Substitutions in a nanobody against a Phyllobacteriaceae plasmid stabilization protein

Target, plasmid stabilization protein (possibly a single domain): MKIRLTKAAIRDLREAQTHIAADSEEAARQLVLRLDRAITLPGEKPTIGRPTSEKAIREWSVPGLPFLIPYRIADDAVEIIRLFHTSRMRPPHWL

Starting nanobody, numbered sequentially along the chain: QVQLQESGGGLVQAGGSLRLSCAASGITYDHPTMAWYRQTPGKQRERIAIIDFIGGTYYVDSVKGRFTISRDDAKNTMYLQMNSLIPEDTAVYYCNLIRYRYDGDEQFWGRGTQVTVSS

Computed backbone of the complex, before any changes:
Amino acid sequence: MKIRLTKAAIRDLREAQTHIAADSEEAARQLVLRLDRAITLPGEKPTIGRPTSEKAIREWSVPGLPFLIPYRIADDAVEIIRLFHTSRMRPPHWL
Amino acid sequence: QVQLQESGGGLVQAGGSLRLSCAASGITYDHPTMAWYRQTPGKQRERIAIIDFIGGTYYVDSVKGRFTISRDDAKNTMYLQMNSLIPEDTAVYYCNLIRYRYDGDEQFWGRGTQVTVSS
């Protein structure tokens, strides 16, 4: 399936990348690469994430990273709603 | 299939500017990691600029401050704005798209476009 990122998902990762880059630019680049790789799995296996109380939204916890990826299937594409760092307080709703 | 087509190369005088374009088709998401490489005869292909899937940009020192990579996601087109060109910038410039995957990363390449900088 085609993959789309929301502006919120891009902002999430830019914020995390900026925070990490203050201590290590290389670690920040590796995080971006690892998440670029990770989002291909919902595109290949749209049912990999768990269903949520929000209809059509699934969540996938990225193995080995402190990130949670809420996503949905819309118009034959997987929309990545957030790239959410799990150290943050989870919001009551993704959308 | 992913296909990449470069354009905008040519002959330019030293101190001049060129803008290279790379049109991408067959891509599976809107923000692929893309890069510009260049190659002079007898040398290895060198990555000079990269733009990642969240819009972060990185440059080698030899072009930093003179070249700017950008992307228009609506057109699936990447650009390289090349300013303050010097004869050492003469090369074939290649567009590259990287698809990161758990079972092996994939790279796709354009045909290349010649840039010649005369004194």

All structures here were computed, and every effect on binding is a prediction that has not been tested by experiment.

1. The first design introduced p.Arg101Phe into CDR3 of the starting nanobody, which served as the template. Arg101 had formed a salt bridge with target Glu44 and a backbone hydrogen bond to target Arg37. The design scored level with the template and was not kept. Phe101 only grazed target Arg37, Thr40 and Glu44, but binder Tyr102 gained a backbone hydrogen bond to Thr40, which may have helped offset the losses.

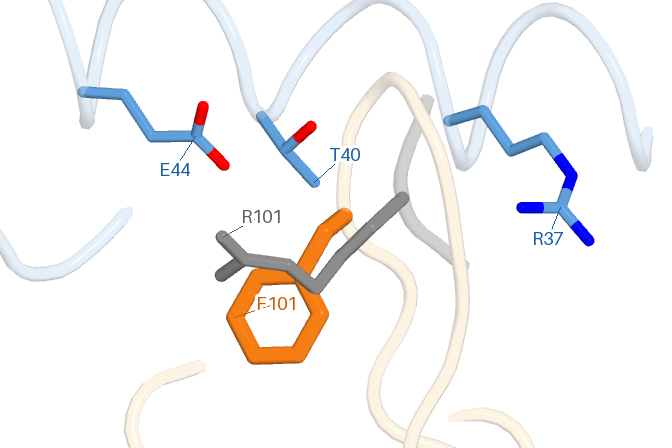
p.Arg101Phe beside target Arg37, Thr40 and Glu44, with the old side chain gray, the new one orange and target residues blue. Throughout, dashed lines are the polar contacts of just the one model drawn; the text follows the consensus of the predictions, so the two can differ.

2. In CDR2, p.Ile54Leu replaced a residue that lay against target Ile10, Leu13 and Arg14 and hydrogen-bonded to Arg14 through its backbone. This design scored below the template. Leu54 retained only the Leu13 contact, and binder Tyr100 and Tyr102 lost some of their packing. Leucine branches farther from the backbone than isoleucine, a shape that probably suited this helical surface less well.

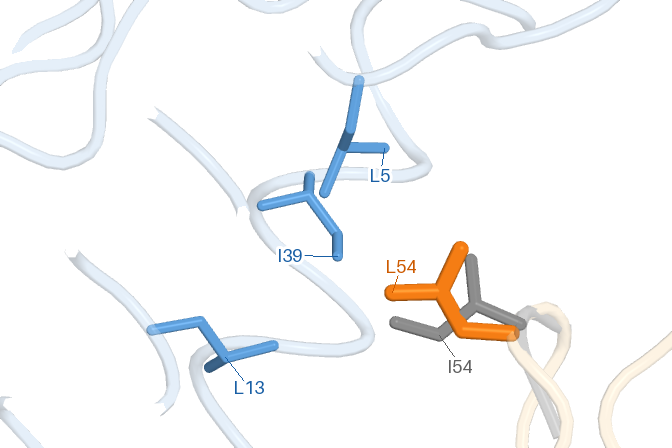
p.Ile54Leu with target Leu5, Leu13 and Ile39, the old binder laid onto the new pose.

3. The CDR1 substitution p.Asp30Asn neutralized a residue that had a salt bridge to target Lys2 and a backbone-to-backbone hydrogen bond with target Ile3. The design scored about the same as the template, which stayed in place. Asn30 preserved the Ile3 bond, touched target Arg4 and hydrogen-bonded to the backbone of target Leu5. A small polar residue apparently served along this strand with or without a charge.

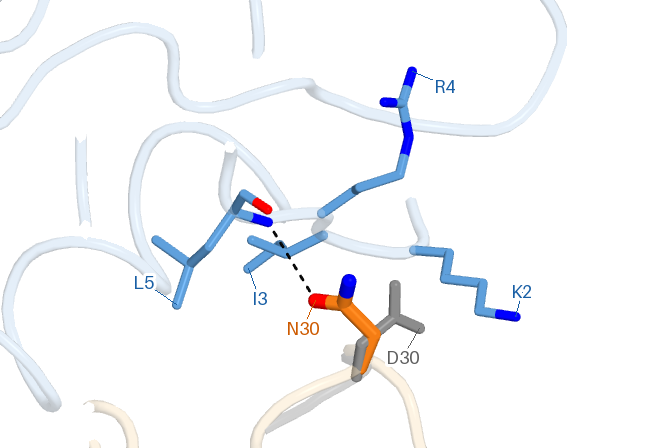
p.Asp30Asn with target Lys2, Ile3, Arg4 and Leu5.

4. With p.Tyr100Phe, a hydroxyl was removed from the CDR3 ring that rested on target Leu33, Asp36 and Arg37. The result scored far below the template. Phe100 touched the same residues, while binder Asp103 came near the like-charged target Glu44. A polar tip may matter beside the target's charged side chains, but the contacts did not explain so large a drop.

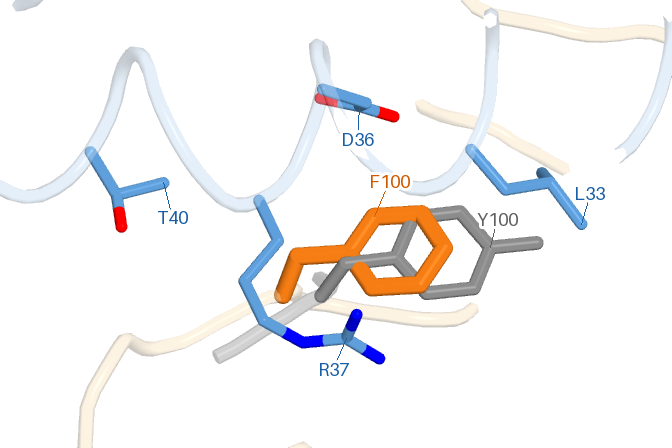
p.Tyr100Phe with target Leu33, Asp36, Arg37 and Thr40.

5. The substitution p.Ile54Phe put an aromatic ring where the binder's isoleucine met target Ile10, Leu13 and Arg14. It scored far below the template. The complex could not be modeled with confidence, so no new contacts could be assigned. The rigid ring may have been too bulky to lie against the helix.

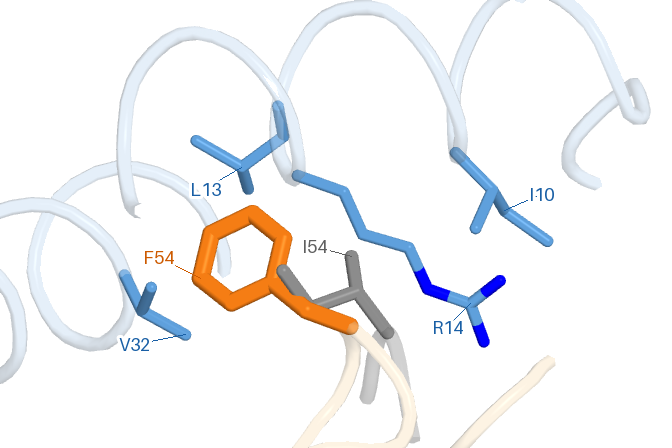
p.Ile54Phe with target Ile10, Leu13, Arg14 and Val32, the variant laid onto the earlier design's pose.

6. Next, p.Tyr100Lys exchanged the ring on target Leu33, Asp36 and Arg37 for a flexible, positively charged chain. The design scored on a par with the template and was set aside. Lys100 lay against Asp36, though close to the like charge of Arg37. Binder Arg101 lost its salt bridge, while binder Tyr102 gained backbone hydrogen bonds to target Thr40 and Glu44. Gains and losses may have balanced, and lysine's long reach and polar end perhaps stood in for tyrosine's.

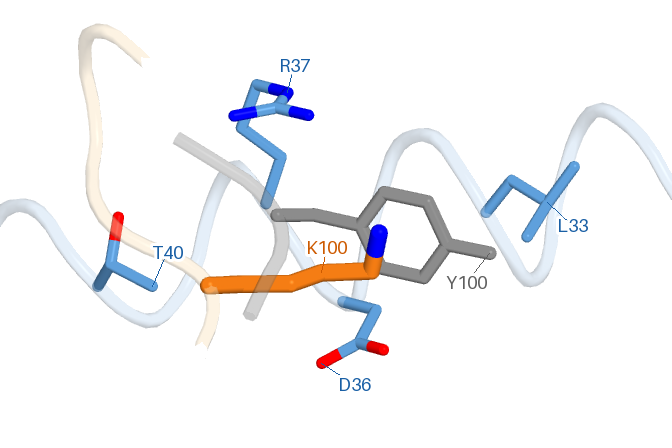
p.Tyr100Lys with target Leu33, Asp36, Arg37 and Thr40.

7. In CDR1, p.Tyr29Ser shortened a side chain that had contacted target Ile3 and hydrogen-bonded to target Asp36. This design scored above the template and replaced it. Ser29 hardly reached Ile3, but neighboring binder Asp30 now packed against target Arg4. Removing the ring may have let the loop settle along the target's N-terminal strand, outweighing the lost contacts.

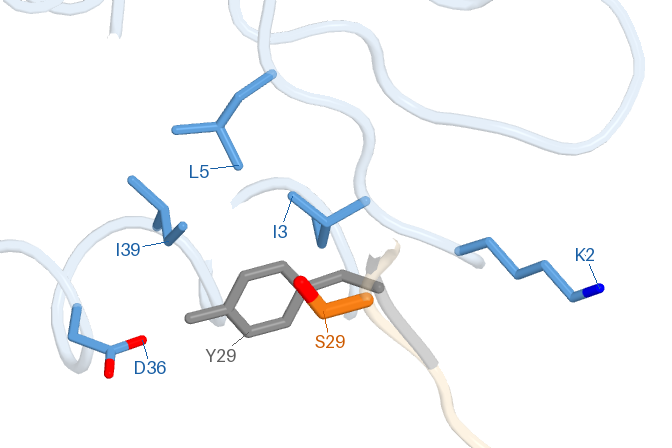
p.Tyr29Ser with target Lys2, Ile3, Leu5, Asp36 and Ile39.

8. On the Ser29 template, p.Phe53Tyr added a hydroxyl to a CDR2 ring surrounded by target Leu5, Leu13, Val32, Leu35, Asp36, Ile39 and Leu83. The design scored far below the template. No reliable binding arrangement emerged. This mostly hydrophobic pocket plausibly had neither room for the hydroxyl nor a well-placed partner to repay the cost of burying it.

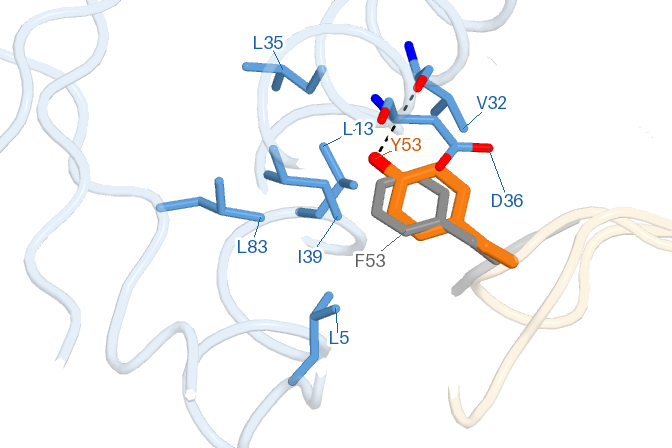
p.Phe53Tyr with target Leu5, Leu13, Val32, Leu35, Asp36, Ile39 and Leu83.

9. The substitution p.Phe53Val placed a small, branched side chain where the binder's ring had reached into that pocket of target leucines, Val32 and Ile39. It scored above the template and was carried forward with Ser29. Val53 touched only target Asp36, and binder Asp52 left target Val32, while binder Ile54 gained contact with target Gln17. The shrunken contact set did not readily explain the gain. One possibility was that the ring had been a strained fit and valine let CDR2 sit more comfortably.

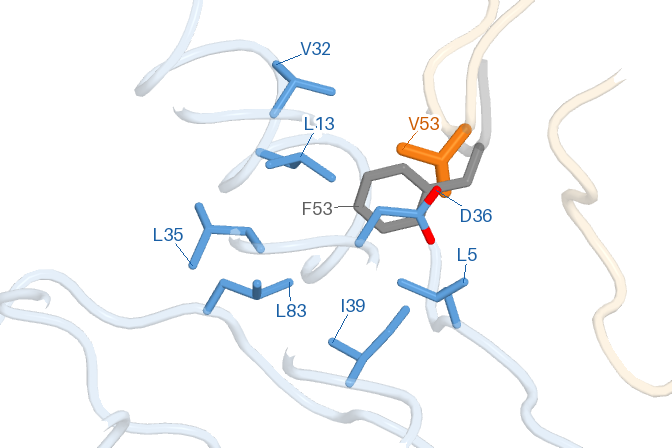
p.Phe53Val with target Leu5, Leu13, Val32, Leu35, Asp36, Ile39 and Leu83.

10. On the template carrying Ser29 and Val53, p.Arg101Trp replaced the arginine that bonded to target Arg37 and paired with target Glu44. The design scored far below the template. Trp101 kept the backbone bond and leaned on Glu44. Binder Tyr102 and Gly104 gained backbone hydrogen bonds, but the salt bridge from binder Asp105 to target Arg37 was lost. Since phenylalanine had been tolerated, the likelier cause was the larger indole rearranging CDR3, rather than the missing charge alone.

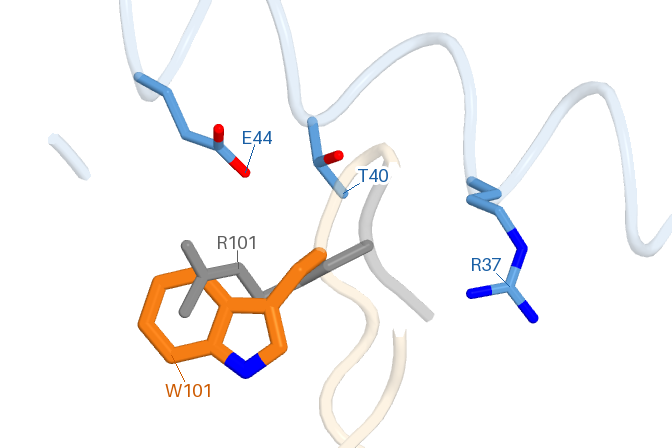
p.Arg101Trp with target Arg37, Thr40 and Glu44.

11. With p.Tyr100Thr, a short polar residue took the place of the ring on target Leu33, Asp36 and Arg37. This scored far below the template. Thr100 touched Asp36 and Arg37 and hydrogen-bonded to the Asp36 backbone, but missed Leu33. Farther away, binder Thr28 and Asp30 lost their backbone bonds to target Ile3. Taken with the phenylalanine and lysine results, this suggested that the position needed both length and a polar tip.

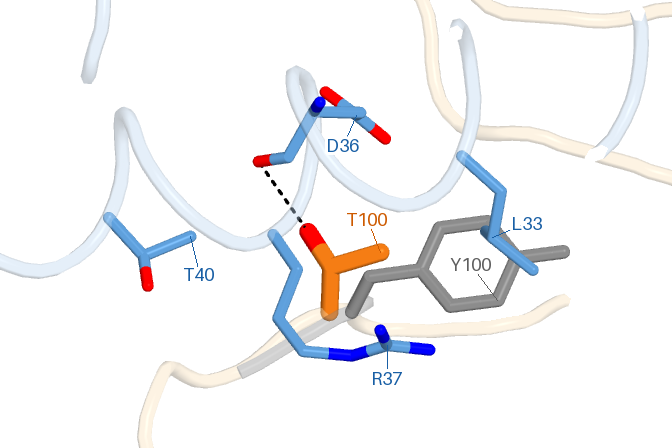
p.Tyr100Thr with target Leu33, Asp36, Arg37 and Thr40.

12. The substitution p.Ile54Gln brought an amide to a position that now contacted target Leu13, Arg14, Gln17 and Val32, with a backbone bond to Arg14. The design scored far below the template. The nanobody shifted on the target, leaving Gln54 against target Leu5 and Leu13. CDR1 lost its backbone pairing with target Ile3, and binder Asp52 approached the like-charged target Asp36. A flexible polar chain probably anchored poorly on this partly hydrophobic patch.

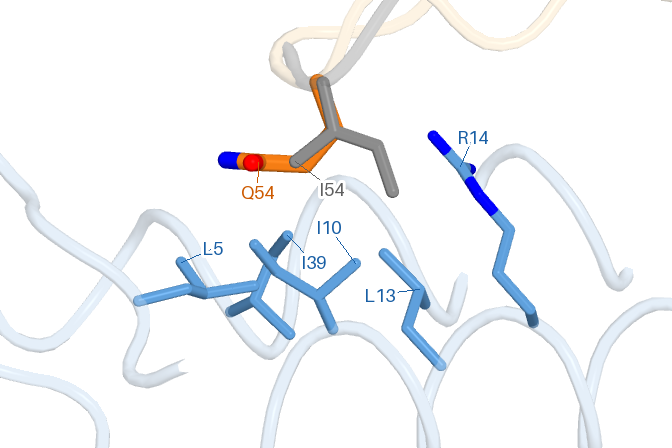
p.Ile54Gln with target Leu5, Ile10, Leu13, Arg14 and Ile39, the old binder laid onto the new pose.

13. In p.Ile54Met, an unbranched hydrophobic chain replaced the isoleucine against target Leu13, Arg14, Gln17 and Val32. The design scored far below the template. Met54 kept all these contacts and the backbone bond, and the only loss was between binder Tyr58 and target Arg29. That did little to account for the size of the drop, although methionine's flexibility may have been a cost.

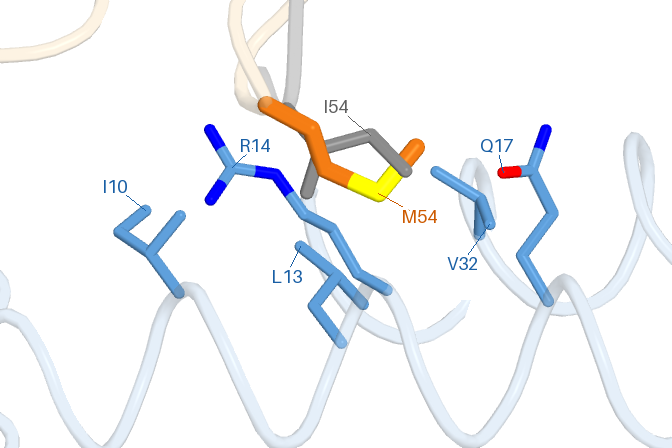
p.Ile54Met with target Ile10, Leu13, Arg14, Gln17 and Val32.

14. Back in CDR1, p.His31Asn removed an imidazole ring that sat against target Leu5 and Ile10. It scored far below the template. Asn31 merely brushed Ile10, and binder Asp30 lost its hydrogen bonds to the backbones of target Ile3 and Leu5. The histidine probably both covered these hydrophobic residues and held its neighbor in position on the strand.

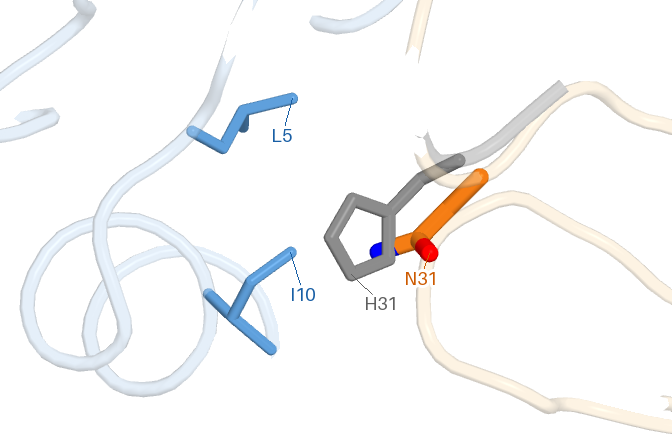
p.His31Asn with target Leu5 and Ile10.

15. The substitution p.Asp30Phe changed a residue that touched target Arg4 and hydrogen-bonded to the backbones of target Ile3 and Leu5. The design scored far below the template. Phe30 contacted target Ile10 instead, and binder His31 lost its own contact there. The backbone bonds from binder Thr28 to Ile3 and binder Ile54 to target Arg14 also disappeared. Unlike asparagine, the bulky nonpolar ring seemed unable to hold CDR1 along the strand.

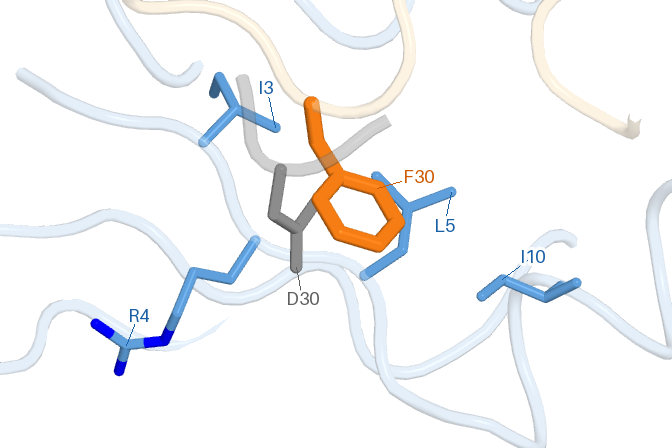
p.Asp30Phe with target Ile3, Arg4, Leu5 and Ile10.

16. With p.Ile54Val, a methylene group was trimmed from the side chain on target Leu13, Arg14, Gln17 and Val32. This design scored below the template. Val54 held on to Leu13 and Arg14, including the backbone bond, but no longer reached Gln17 or Val32. Binder Asp52 and Val53 picked up contacts with Val32 and Leu13, respectively. Valine shares isoleucine's branching but was probably too short to fill the site.

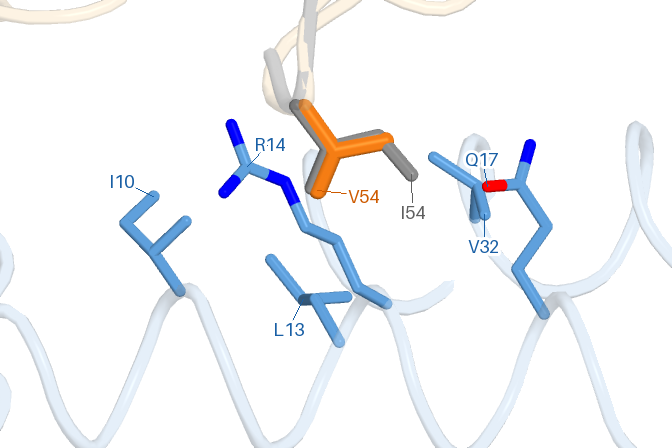
p.Ile54Val with target Ile10, Leu13, Arg14, Gln17 and Val32.

17. The substitution p.Ser29Phe restored an aromatic ring where the binder's serine made only glancing contact with target Ile3. The design scored below the template. Phe29 packed against Ile3, with no other contacts changing. Serine had now outscored both tyrosine and phenylalanine, suggesting that bulk here cost more than the added packing returned.

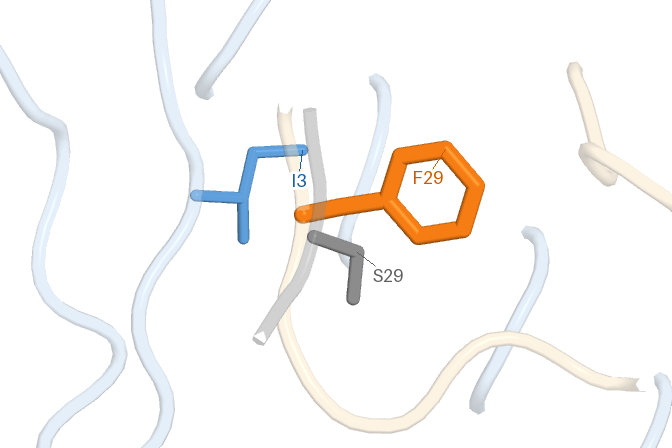
p.Ser29Phe with target Ile3.

18. In CDR1, p.Ile27Val shortened a residue that scarcely touched target Lys2. The design scored level with the template and was not adopted. Val27 was just as distant from Lys2, so this peripheral side chain probably contributed little.

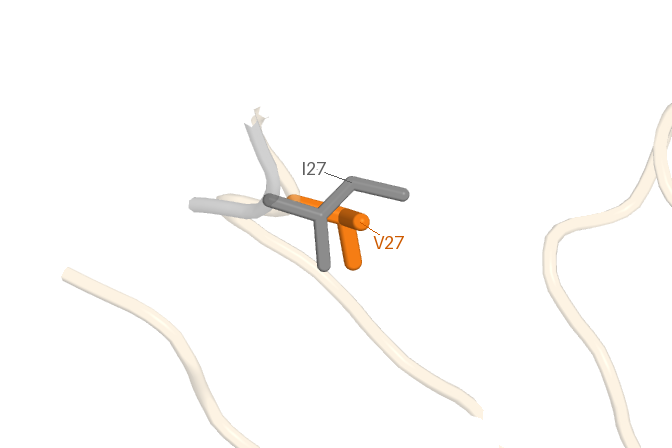
p.Ile27Val, with no target residue close enough to be drawn.

19. The substitution p.Arg101Glu reversed the charge of the residue that paired with target Glu44 and made a backbone bond to target Arg37. It scored far below the template. Glu101 made neither interaction and sat near Glu44, and binder Asp30 lost its bond to the backbone of target Leu5. With binder Asp103 already near Glu44, another carboxylate probably added repulsion that neutral phenylalanine had avoided.

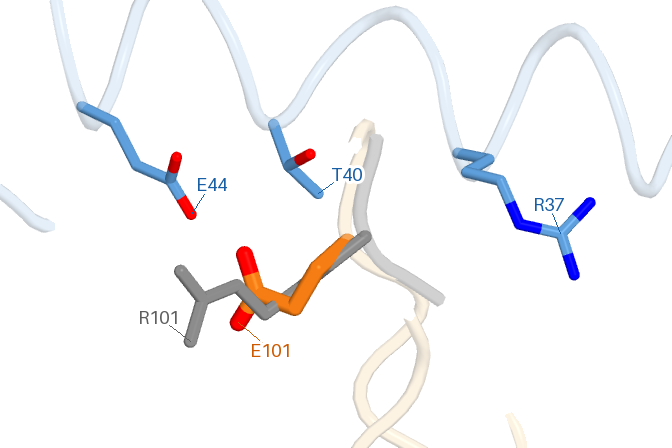
p.Arg101Glu with target Arg37, Thr40 and Glu44.

The best design overall was design 9, carrying p.Tyr29Ser and p.Phe53Val. It scored far above the starting nanobody, and its interface was predicted with confidence.

Final nanobody: QVQLQESGGGLVQAGGSLRLSCAASGITSDHPTMAWYRQTPGKQRERIAIIDVIGGTYYVDSVKGRFTISRDDAKNTMYLQMNSLIPEDTAVYYCNLIRYRYDGDEQFWGRGTQVTVSS

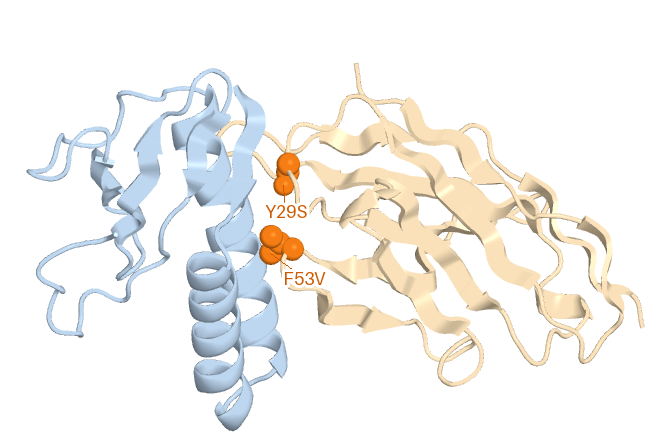
The whole final complex, with the target pale blue, the binder pale orange and the side chains changed from the start as orange spheres.

Along the target's N-terminal strand, the predictions favored backbone pairing of binder Thr28 and Asp30 with target Ile3. That region preferred serine to an aromatic ring at binder position 29, a small polar residue at 30, and histidine at 31 to cover target Leu5 and Ile10.

On the target's helices, they favored compact hydrophobic residues in CDR2: valine at 53, and specifically isoleucine at 54, against target Leu13, Arg14, Gln17 and Val32. In CDR3, position 100 did best with a long, polar-tipped side chain, tyrosine or lysine, beside target Asp36 and Arg37. Binder Arg101 and Asp105 complemented the charges of target Glu44 and Arg37, although phenylalanine was tolerated at 101. Binder Thr33, Tyr58 and Tyr102 also contacted the target but were never varied.

The predictions argued against tyrosine at 53, phenylalanine at 30, asparagine at 31, phenylalanine or threonine at 100, tryptophan or glutamate at 101, and every replacement tried at 54. Both gains came from making an aromatic residue smaller, so more contact did not reliably mean better predicted binding.